Design review of a nanobody against an actinomycete ester cyclase

The nanobody covered a largely hydrophobic surface on its target, an ester cyclase from Actinomycetes. That surface comprised a strand and the leucine-rich helix following it, a neighbouring loop bearing tryptophan and phenylalanine, and a more polar loop near the N-terminus.

Target sequence: MHADFRNHTASPGQSPGRDGVRVATEALHAAFSDFQVELLHCIGADDVVSTHKVFRGRHTGEWFGVPASGRPVEFAIMDITRYRDGLMVEHWAVADALTLLHQTGALG

Starting nanobody sequence: QVQLQESGGGLVQPGGSLRLSCIASGRTSGIEFLGWFRQVPGKERTFVSGIETISGKIYYVNSVKGRFTISRDRAKNTVYLQMNSLKPEDTAVYYCAALDSYNPVLYWGQGTQVTVSS

Folding the sequences together gives this model.
Amino acid sequence: MHADFRNHTASPGQSPGRDGVRVATEALHAAFSDFQVELLHCIGADDVVSTHKVFRGRHTGEWFGVPASGRPVEFAIMDITRYRDGLMVEHWAVADALTLLHQTGALG
Amino acid sequence: QVQLQESGGGLVQPGGSLRLSCIASGRTSGIEFLGWFRQVPGKERTFVSGIETISGKIYYVNSVKGRFTISRDRAKNTVYLQMNSLKPEDTAVYYCAALDSYNPVLYWGQGTQVTVSS
């Protein structure tokens, strides 16, 4: 990642910079075991890459205040990443968060 | 960042009523769900009620159905919880929660204390 990297959709309490990505990745692996990512679409134009991914795992740790449920989870993420000199410099993501929340059983 | 501010907690006798409010501010365009959780000291936060922002679908945990009513003022980015027929078991810190689609996490308010005792 570029030194000037910025994640425009960083979570609460996450740095938008490079350290924030490391912390977010650690949190993700702490909340979900058997974590797998399936890339469905990848489209590049100029200095931008867009991906459509499916995340899969098992909810075995706390996820931002939601206690572990042991349930399988599967949800889509789409993102846009801008590159400069072969390094990531900007990132935006949207995730199917409502599906994930339902899958954890947090809403009963 | 989304910021949540609760208000309306307090001390009330059994059978009484309180109305909680939660104002959402900041980057609110990605919020897909607004609701209330509660926490008794030493226990995990548990779901109380919530509303999906697009569909309007409303959820209640069984123990509060018929007693609590959730509503939303879209113009003010505010969610309300009308709590009637309060019982000692409803005593808890009530947290407003918002689900953000930009990064799939729950945002939490600071909480407001509700105490039901004679």
């Amino acid at each position: 990642m570029h030194a000037d990297f910025r994640n425009h959709t960083a979570s609460p309490g996450q740095s938008p910079g490079r350290d924030g990505v490391r912390v977010a990745t650690e949190a993700l692996h702490a909340a979900f075991s058997d974590f797998q990512v399936e890339l469905l679409h990848c489209i590049g134009a100029d200095d931008v890459v867009s991906t459509h991914k499916v995340f899969r795992g098992r909810h075995t740790g706390e996820w931002f205040g939601v206690p572990a449920s042991g349930r399988p989870v599967e949800f889509a993420i789409m993102d846009i990443t801008r590159y400069r000199d072969g390094l990531m410099v900007e990132h935006w993501a949207v995730a199917d968060a409502l599906t994930l929340l339902h899958q954890t059983g947090a809403l009963g | 960042q989304v910021q949540l501010q609760e208000s309306g907690g307090g001390l009330v006798q059994p059978g009484g009523s309180l109305r909680l409010s939660c104002i959402a501010s900041g980057r609110t365009s990605g919020i897909e769900f607004l609701g209330w959780f509660r926490q008794v000291p030493g226990k995990e936060r548990t779901f109380v009620s919530g509303i999906e922002t697009i569909s309007g679908k409303i959820y209640y945990v069984n123990s509060v159905k018929g007693r609590f009513t959730i509503s939303r003022d879209r113009a003010k980015n505010t969610v309300y919880l009308q709590m009637n027929s309060l019982k000692p078991e409803d005593t808890a810190v009530y947290y407003c929660a918002a689900l953000d689609s930009y990064n799939p996490v729950l945002y939490w308010g600071q909480g407001t204390q509700v105490t039901v005792s004679s």

Residues were numbered sequentially along each chain, without an antibody numbering scheme. Every structure, and every judgment that binding rose, fell or held, was computed rather than measured. Each round applied one or two substitutions to the incumbent, the best design up to that point.

1. S101N and L106M were made together in CDR3. Binder S101 had formed a backbone-to-backbone hydrogen bond with target A95, while L106 had only grazed target F64, V66 and L101. The predicted effect on binding was favorable, and the variant became the incumbent. N101 kept the backbone bond and M106 packed against target L101; binder E32 and P104 also gained packing on target L98 and W63, respectively. The flexible methionine may have reached the helix more easily, but the round did not separate the two substitutions.

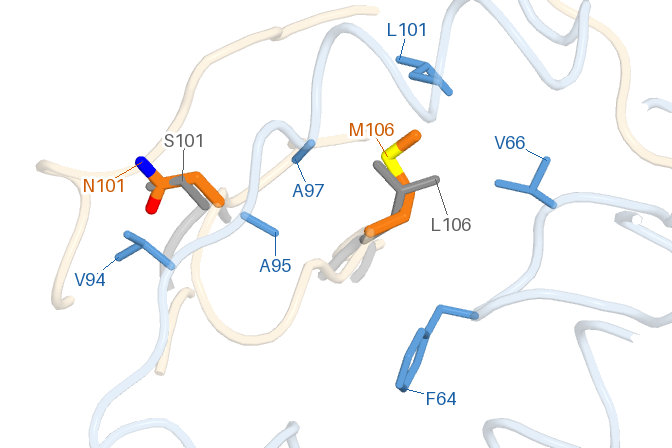
S101N and L106M near target F64, V66, A95 and L101, with old side chains gray, new ones orange and target residues blue. Only one of the repeated predictions is pictured each time, with dashes for its possible hydrogen bonds; the text goes by what most predictions agree on, which may be fewer bonds.

2. L99K replaced a CDR3 leucine that had nestled among target W63, A97, L98 and L101. With lysine in the binder, predicted affinity fell sharply, and the incumbent stayed. No reliable binding pose emerged. The likely cost was burying a charge in a hydrophobic patch.

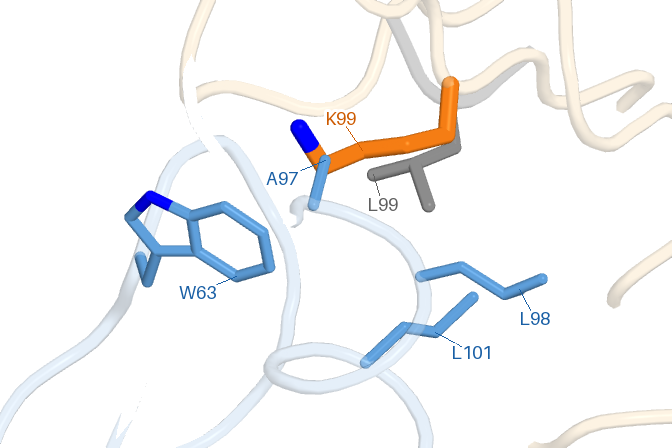
L99K overlaid on the earlier pose, beside target W63, A97, L98 and L101.

3. P104L changed the CDR3 proline that had rested against target W63, F75, A95 and A97. Grafting it onto the incumbent loosened the modelled grip, and it was dropped. The leucine made a backbone hydrogen bond to target W63 but did not pack on it, and binder V105 lost target P12. Removing the rigid proline may have shifted the loop.

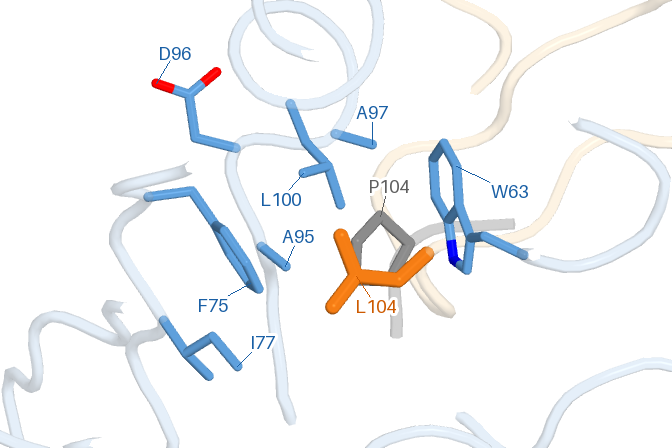
P104L among target W63, F75, A95 and A97.

4. F33N in CDR1 was paired with V105A in CDR3. F33 had contacted target L98, L101 and L107, and V105 had contacted target P12 and F64. The prediction was strongly unfavorable, and neither was kept. The variant could not be placed with confidence. Lost hydrophobic packing was a plausible cause, though this round alone could not assign it to either position.

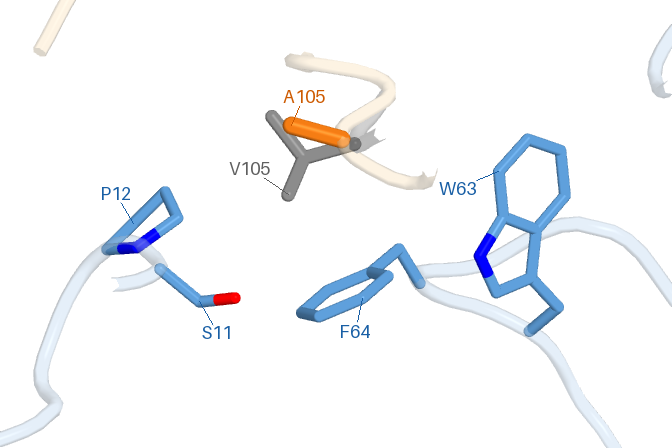
V105A overlaid on the earlier pose, near target S11, P12, W63 and F64.

5. E32D shortened a CDR1 glutamate that had packed on target L98 and hydrogen-bonded to its backbone, close to the like charge of target D96. With aspartate there, predicted affinity roughly held, and the incumbent was retained. D32 only brushed target A97 and L98. Reduced charge repulsion may have offset the lost contacts.

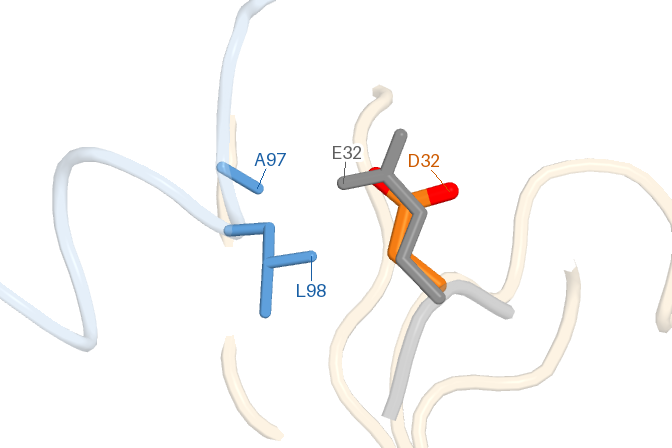
E32D beside target A97 and L98.

6. N101S and P104L came together, altering the residue bonded to the backbone of target A95 and the proline lying against target W63, F75, A95 and A97. The pair left the modelled grip about unchanged and was not adopted. S101 kept the backbone bond, and binder N103 gained packing on target S11. L104 retained the proline's partners, added target L100 and hydrogen-bonded through its backbone to target W63. Comparison with round 3 suggested that leucine fitted better when binder position 101 was serine.

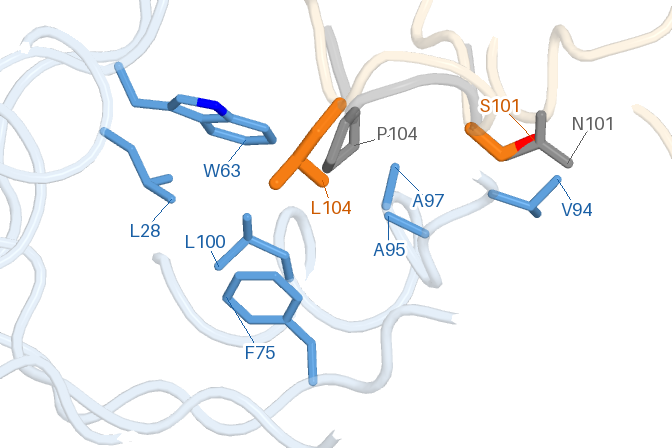
P104L and N101S with target W63, F75, V94, A95, A97 and L100.

7. L99F put an aromatic ring where the binder's leucine had met target W63, A97, L98 and L101. The computed effect was strongly unfavorable, and leucine stayed. No dependable pose was found. Hydrophobicity alone appeared insufficient, perhaps because the larger, flat ring did not fit the space.

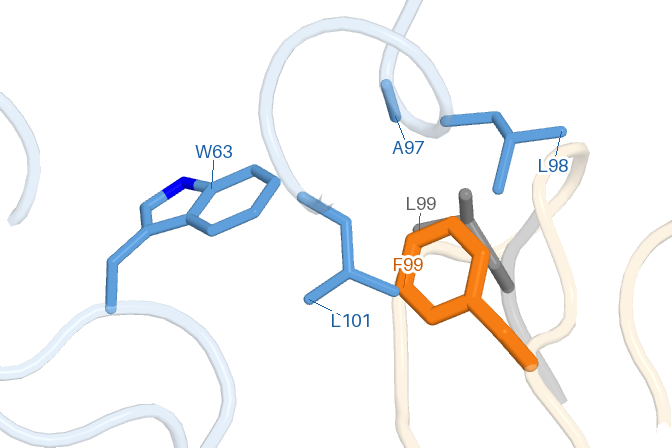
L99F with target W63, A97, L98 and L101.

8. N101R and P104R introduced arginines into CDR3, where N101 had bonded to the backbone of target A95 and P104 had touched target W63, F75, A95 and A97. Predicted affinity fell steeply, and the pair was discarded. The binding geometry was uncertain. A long, charged side chain seemed ill suited to the proline's nonpolar surroundings, but either arginine could have been responsible.

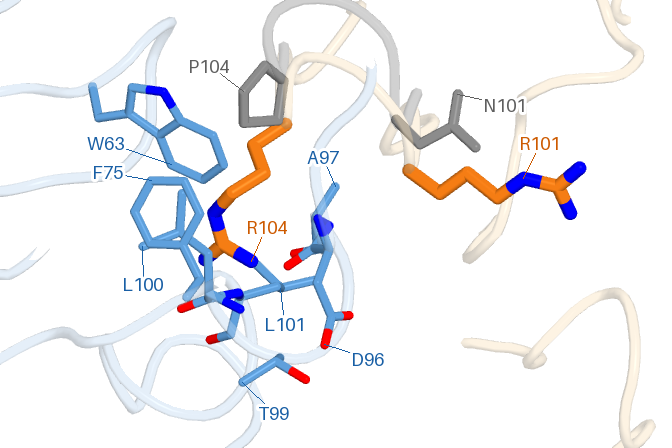
P104R and N101R overlaid on the earlier pose, near target W63, F75, D96 and A97.

9. M106V shortened the binder methionine that had packed against target L101. It weakened the incumbent's predicted grip, so methionine was kept. Valine lost that contact and merely skimmed target F64 and V66. Like the starting leucine, it probably lacked the reach to pack well on the helix.

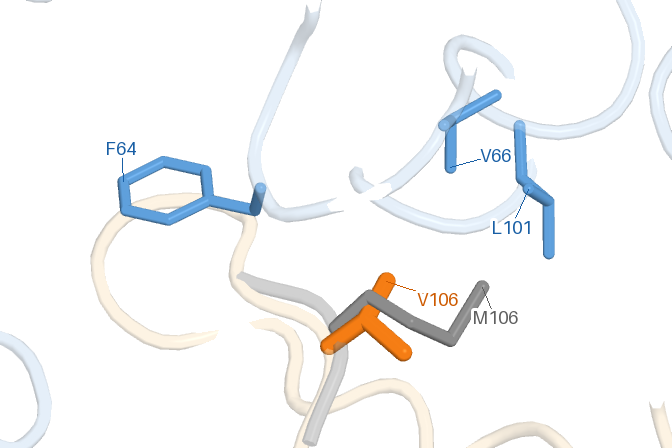
M106V near target F64, V66 and L101.

10. L99R placed arginine at the binder position enclosed by target W63, A97, L98 and L101. The prediction for binding was highly unfavorable, and the incumbent stood. No trustworthy pose resulted. As with lysine, a long, charged side chain presumably could not replace a compact hydrophobic one.

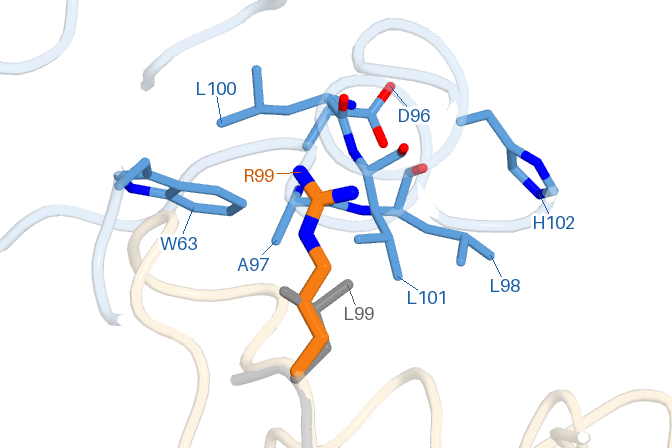
L99R overlaid on the earlier pose, with target W63, D96, A97, L98 and L101.

11. N101W enlarged the binder residue whose backbone had paired with target A95. With tryptophan in place, expected affinity dropped greatly, and the substitution was rejected. The backbone bond survived, but binder P104 lost target A97 and binder V105 lost target P12. The bulky ring may have displaced the rest of CDR3.

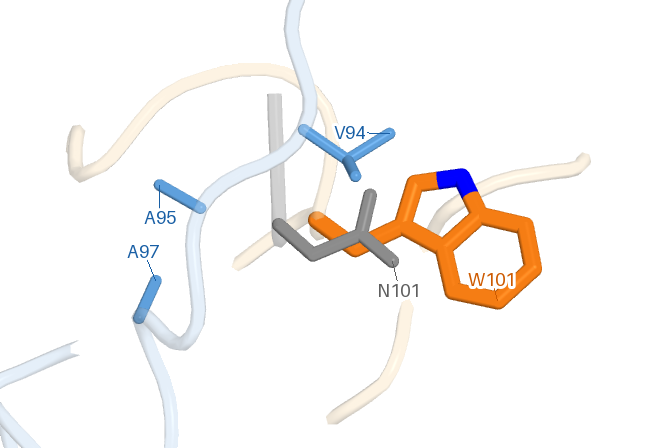
N101W beside target V94, A95 and A97.

12. E52L replaced a CDR2 glutamate that had lain against target L98 and hydrogen-bonded to target H102. Grafting it onto the incumbent greatly loosened the predicted grip, and glutamate stayed. The variant had no well-defined pose. Leucine's side chain could not hydrogen-bond to the histidine, which may have been part of the cost.

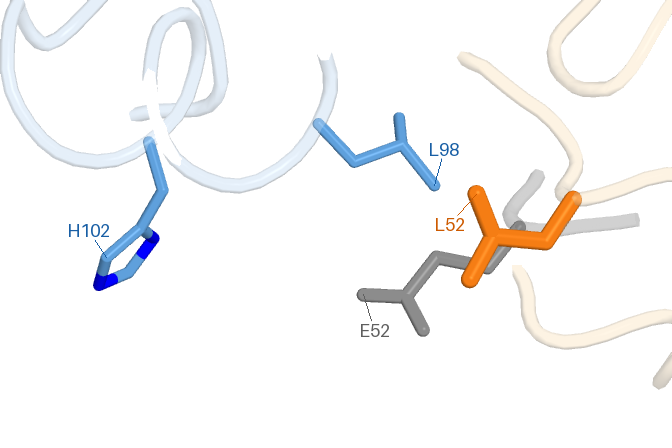
E52L beside target L98 and H102.

13. E52W was combined with Y102M in CDR3. E52 had engaged target L98 and H102, while binder Y102 had packed against target T9 and V94. The computed outcome was strongly unfavorable, and both were dropped. With no reliable pose, crowding by the tryptophan and loss of the tyrosine's packing both remained possible explanations.

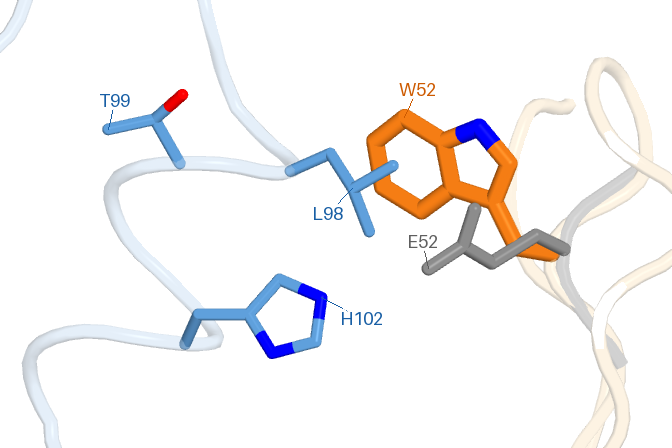
E52W overlaid on the earlier pose, near target L98, T99 and H102.

14. Y59T removed a CDR2 aromatic ring that had leaned on target H102. With threonine in the binder, predicted affinity rose, and this variant became the incumbent. T59 made no persistent target contact, and binder F33 lost its packing on target L98. The contacts did not explain the gain.

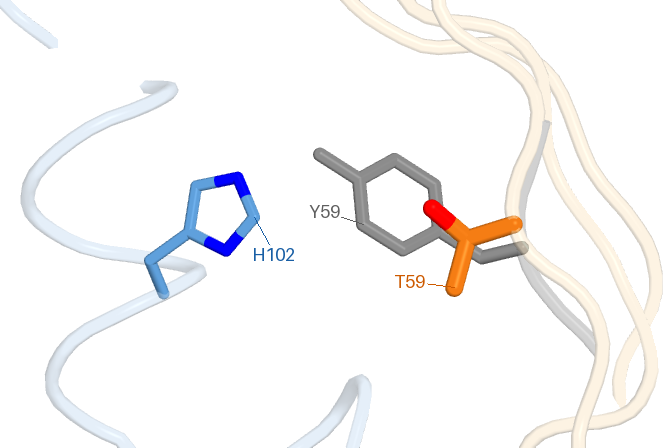
Y59T beside target H102.

15. L99R was tried again on the new incumbent, whose leucine still touched target W63, A97, L98 and L101. It severely loosened the modelled grip and was set aside. Again no pose could be trusted, suggesting that the change in CDR2 had done nothing to make this patch accept arginine.

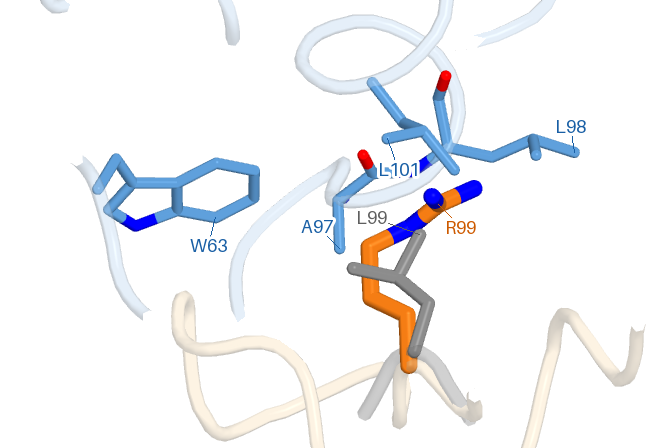
L99R overlaid on the earlier pose, among target W63, A97, L98 and L101.

16. F33S exchanged the CDR1 phenylalanine, then resting on target L101 and L107, for a small polar residue. The predicted effect was very unfavorable, and phenylalanine was retained. The complex could not be modelled confidently. The ring probably supplied necessary cover for the target's leucines, a reading consistent with round 4.

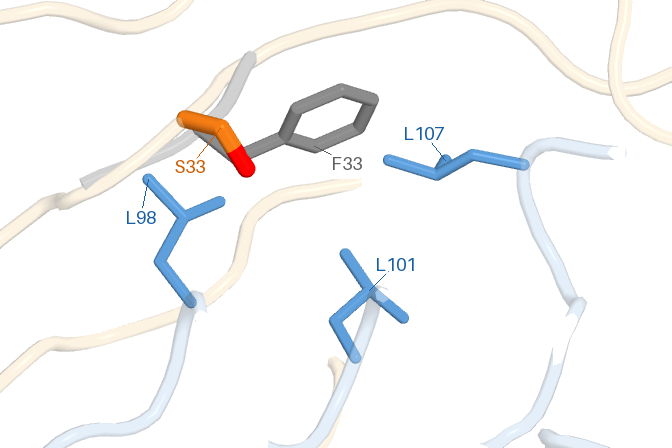
F33S overlaid on the earlier pose, near target L98, L101 and L107.

17. V105A was made alone, trimming the binder valine that had touched target P12 and F64. Computed affinity rose, and the substitution was carried forward. Alanine kept only the contact with target F64, and binder M106 lost some packing on target V66, so the contacts offered no clear reason for the gain. The result did point to F33N as the likelier source of the loss in round 4.

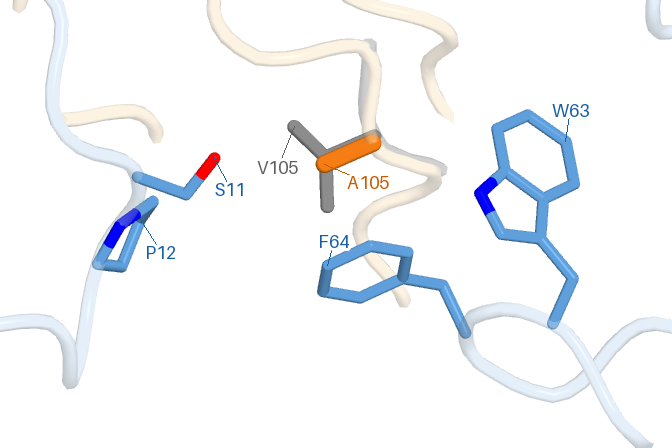
V105A with target S11, P12, W63 and F64.

18. E52Y and N103W were introduced together. E52 had packed on target L98 and bonded to target H102, while N103 in CDR3 had hydrogen-bonded to target S11 and Q14. The pair greatly weakened the predicted grip and was not kept. Y52 preserved the glutamate's contacts and also packed on target H102, whereas W103 left the polar loop for target L28, F55 and I77. Binder P104 gained target L100, but E32 lost its bonds to the target backbone and F33 lost target L101. The larger residues may have pushed CDR1 out of position, though neither could be blamed alone.

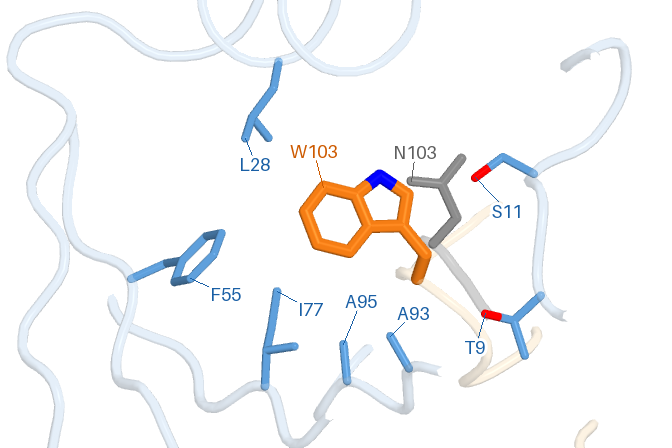
N103W among target T9, S11, L28, F55 and I77.

19. N101S restored the starting serine where the binder's asparagine had packed on target V94 and paired with the backbone of target A95. The prediction was unfavorable, and asparagine stayed. Serine kept the backbone bond but not the packing. Binder N103 gained contact with target T9 but lost its bond to target S11; binder E32 lost its bond to target A97, and P104 its packing on target W63. Asparagine seemed to help seat the loop in this background, although serine had been tolerated alongside P104L.

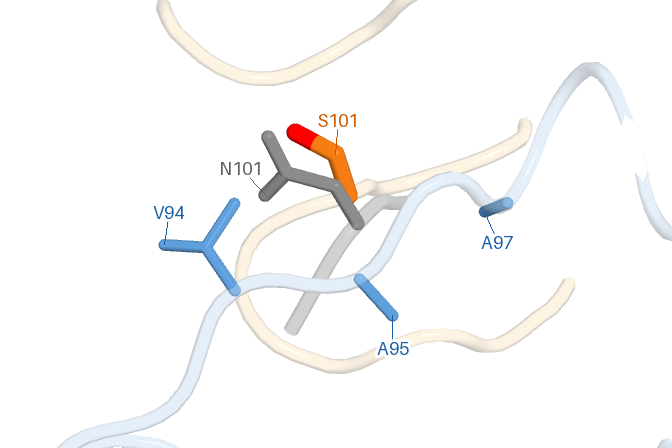
N101S beside target V94, A95 and A97.

The best design overall was the incumbent from round 17, carrying Y59T, S101N, V105A and L106M. It was predicted to bind far better than the starting nanobody, and its interface was modelled with moderate confidence.

Final nanobody sequence: QVQLQESGGGLVQPGGSLRLSCIASGRTSGIEFLGWFRQVPGKERTFVSGIETISGKITYVNSVKGRFTISRDRAKNTVYLQMNSLKPEDTAVYYCAALDNYNPAMYWGQGTQVTVSS

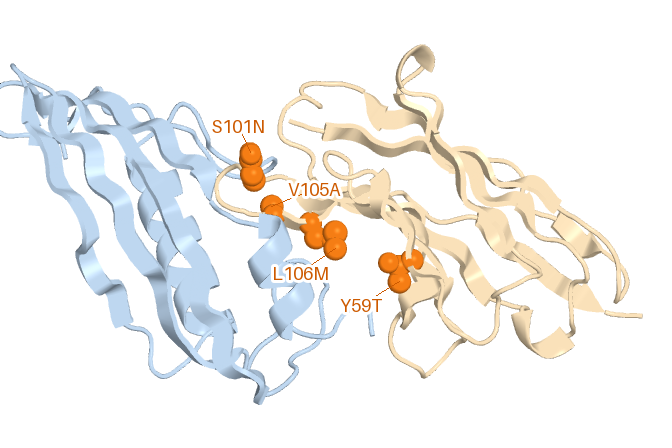
The whole final complex, with the target pale blue, the binder pale orange and the side chains changed by Y59T, S101N, V105A and L106M as orange spheres.

The predictions favored a closely fitted hydrophobic core against the target's helix and aromatic loop. On the binder, that meant leucine at 99 against target W63, A97, L98 and L101, phenylalanine at 33 over target L101 and L107, and methionine at 106 reaching target L101. Proline was the safer choice at binder position 104, where leucine broke even only together with serine at 101.

Around that core, they favored glutamate at binder position 52, facing target H102, and asparagine at 101, with its backbone paired to target A95. Binder Y102 and N103 lay against the target's polar loop and were retained, although neither was varied alone. Smaller residues were preferred at binder positions 59 and 105, namely threonine and alanine, and position 32 accepted either acidic side chain.

The changes to avoid in the binder, by these predictions, were positive charge or an aromatic ring at 99, small polar residues at 33, valine at 106, tryptophan at 101 and leucine at 52. Paired substitutions that put aromatics at 52 or arginines at 101 and 104 also fared badly. Added bulk and new contacts did not reliably improve predicted binding, which appeared to depend more on keeping CDR1 and CDR3 seated together on the target.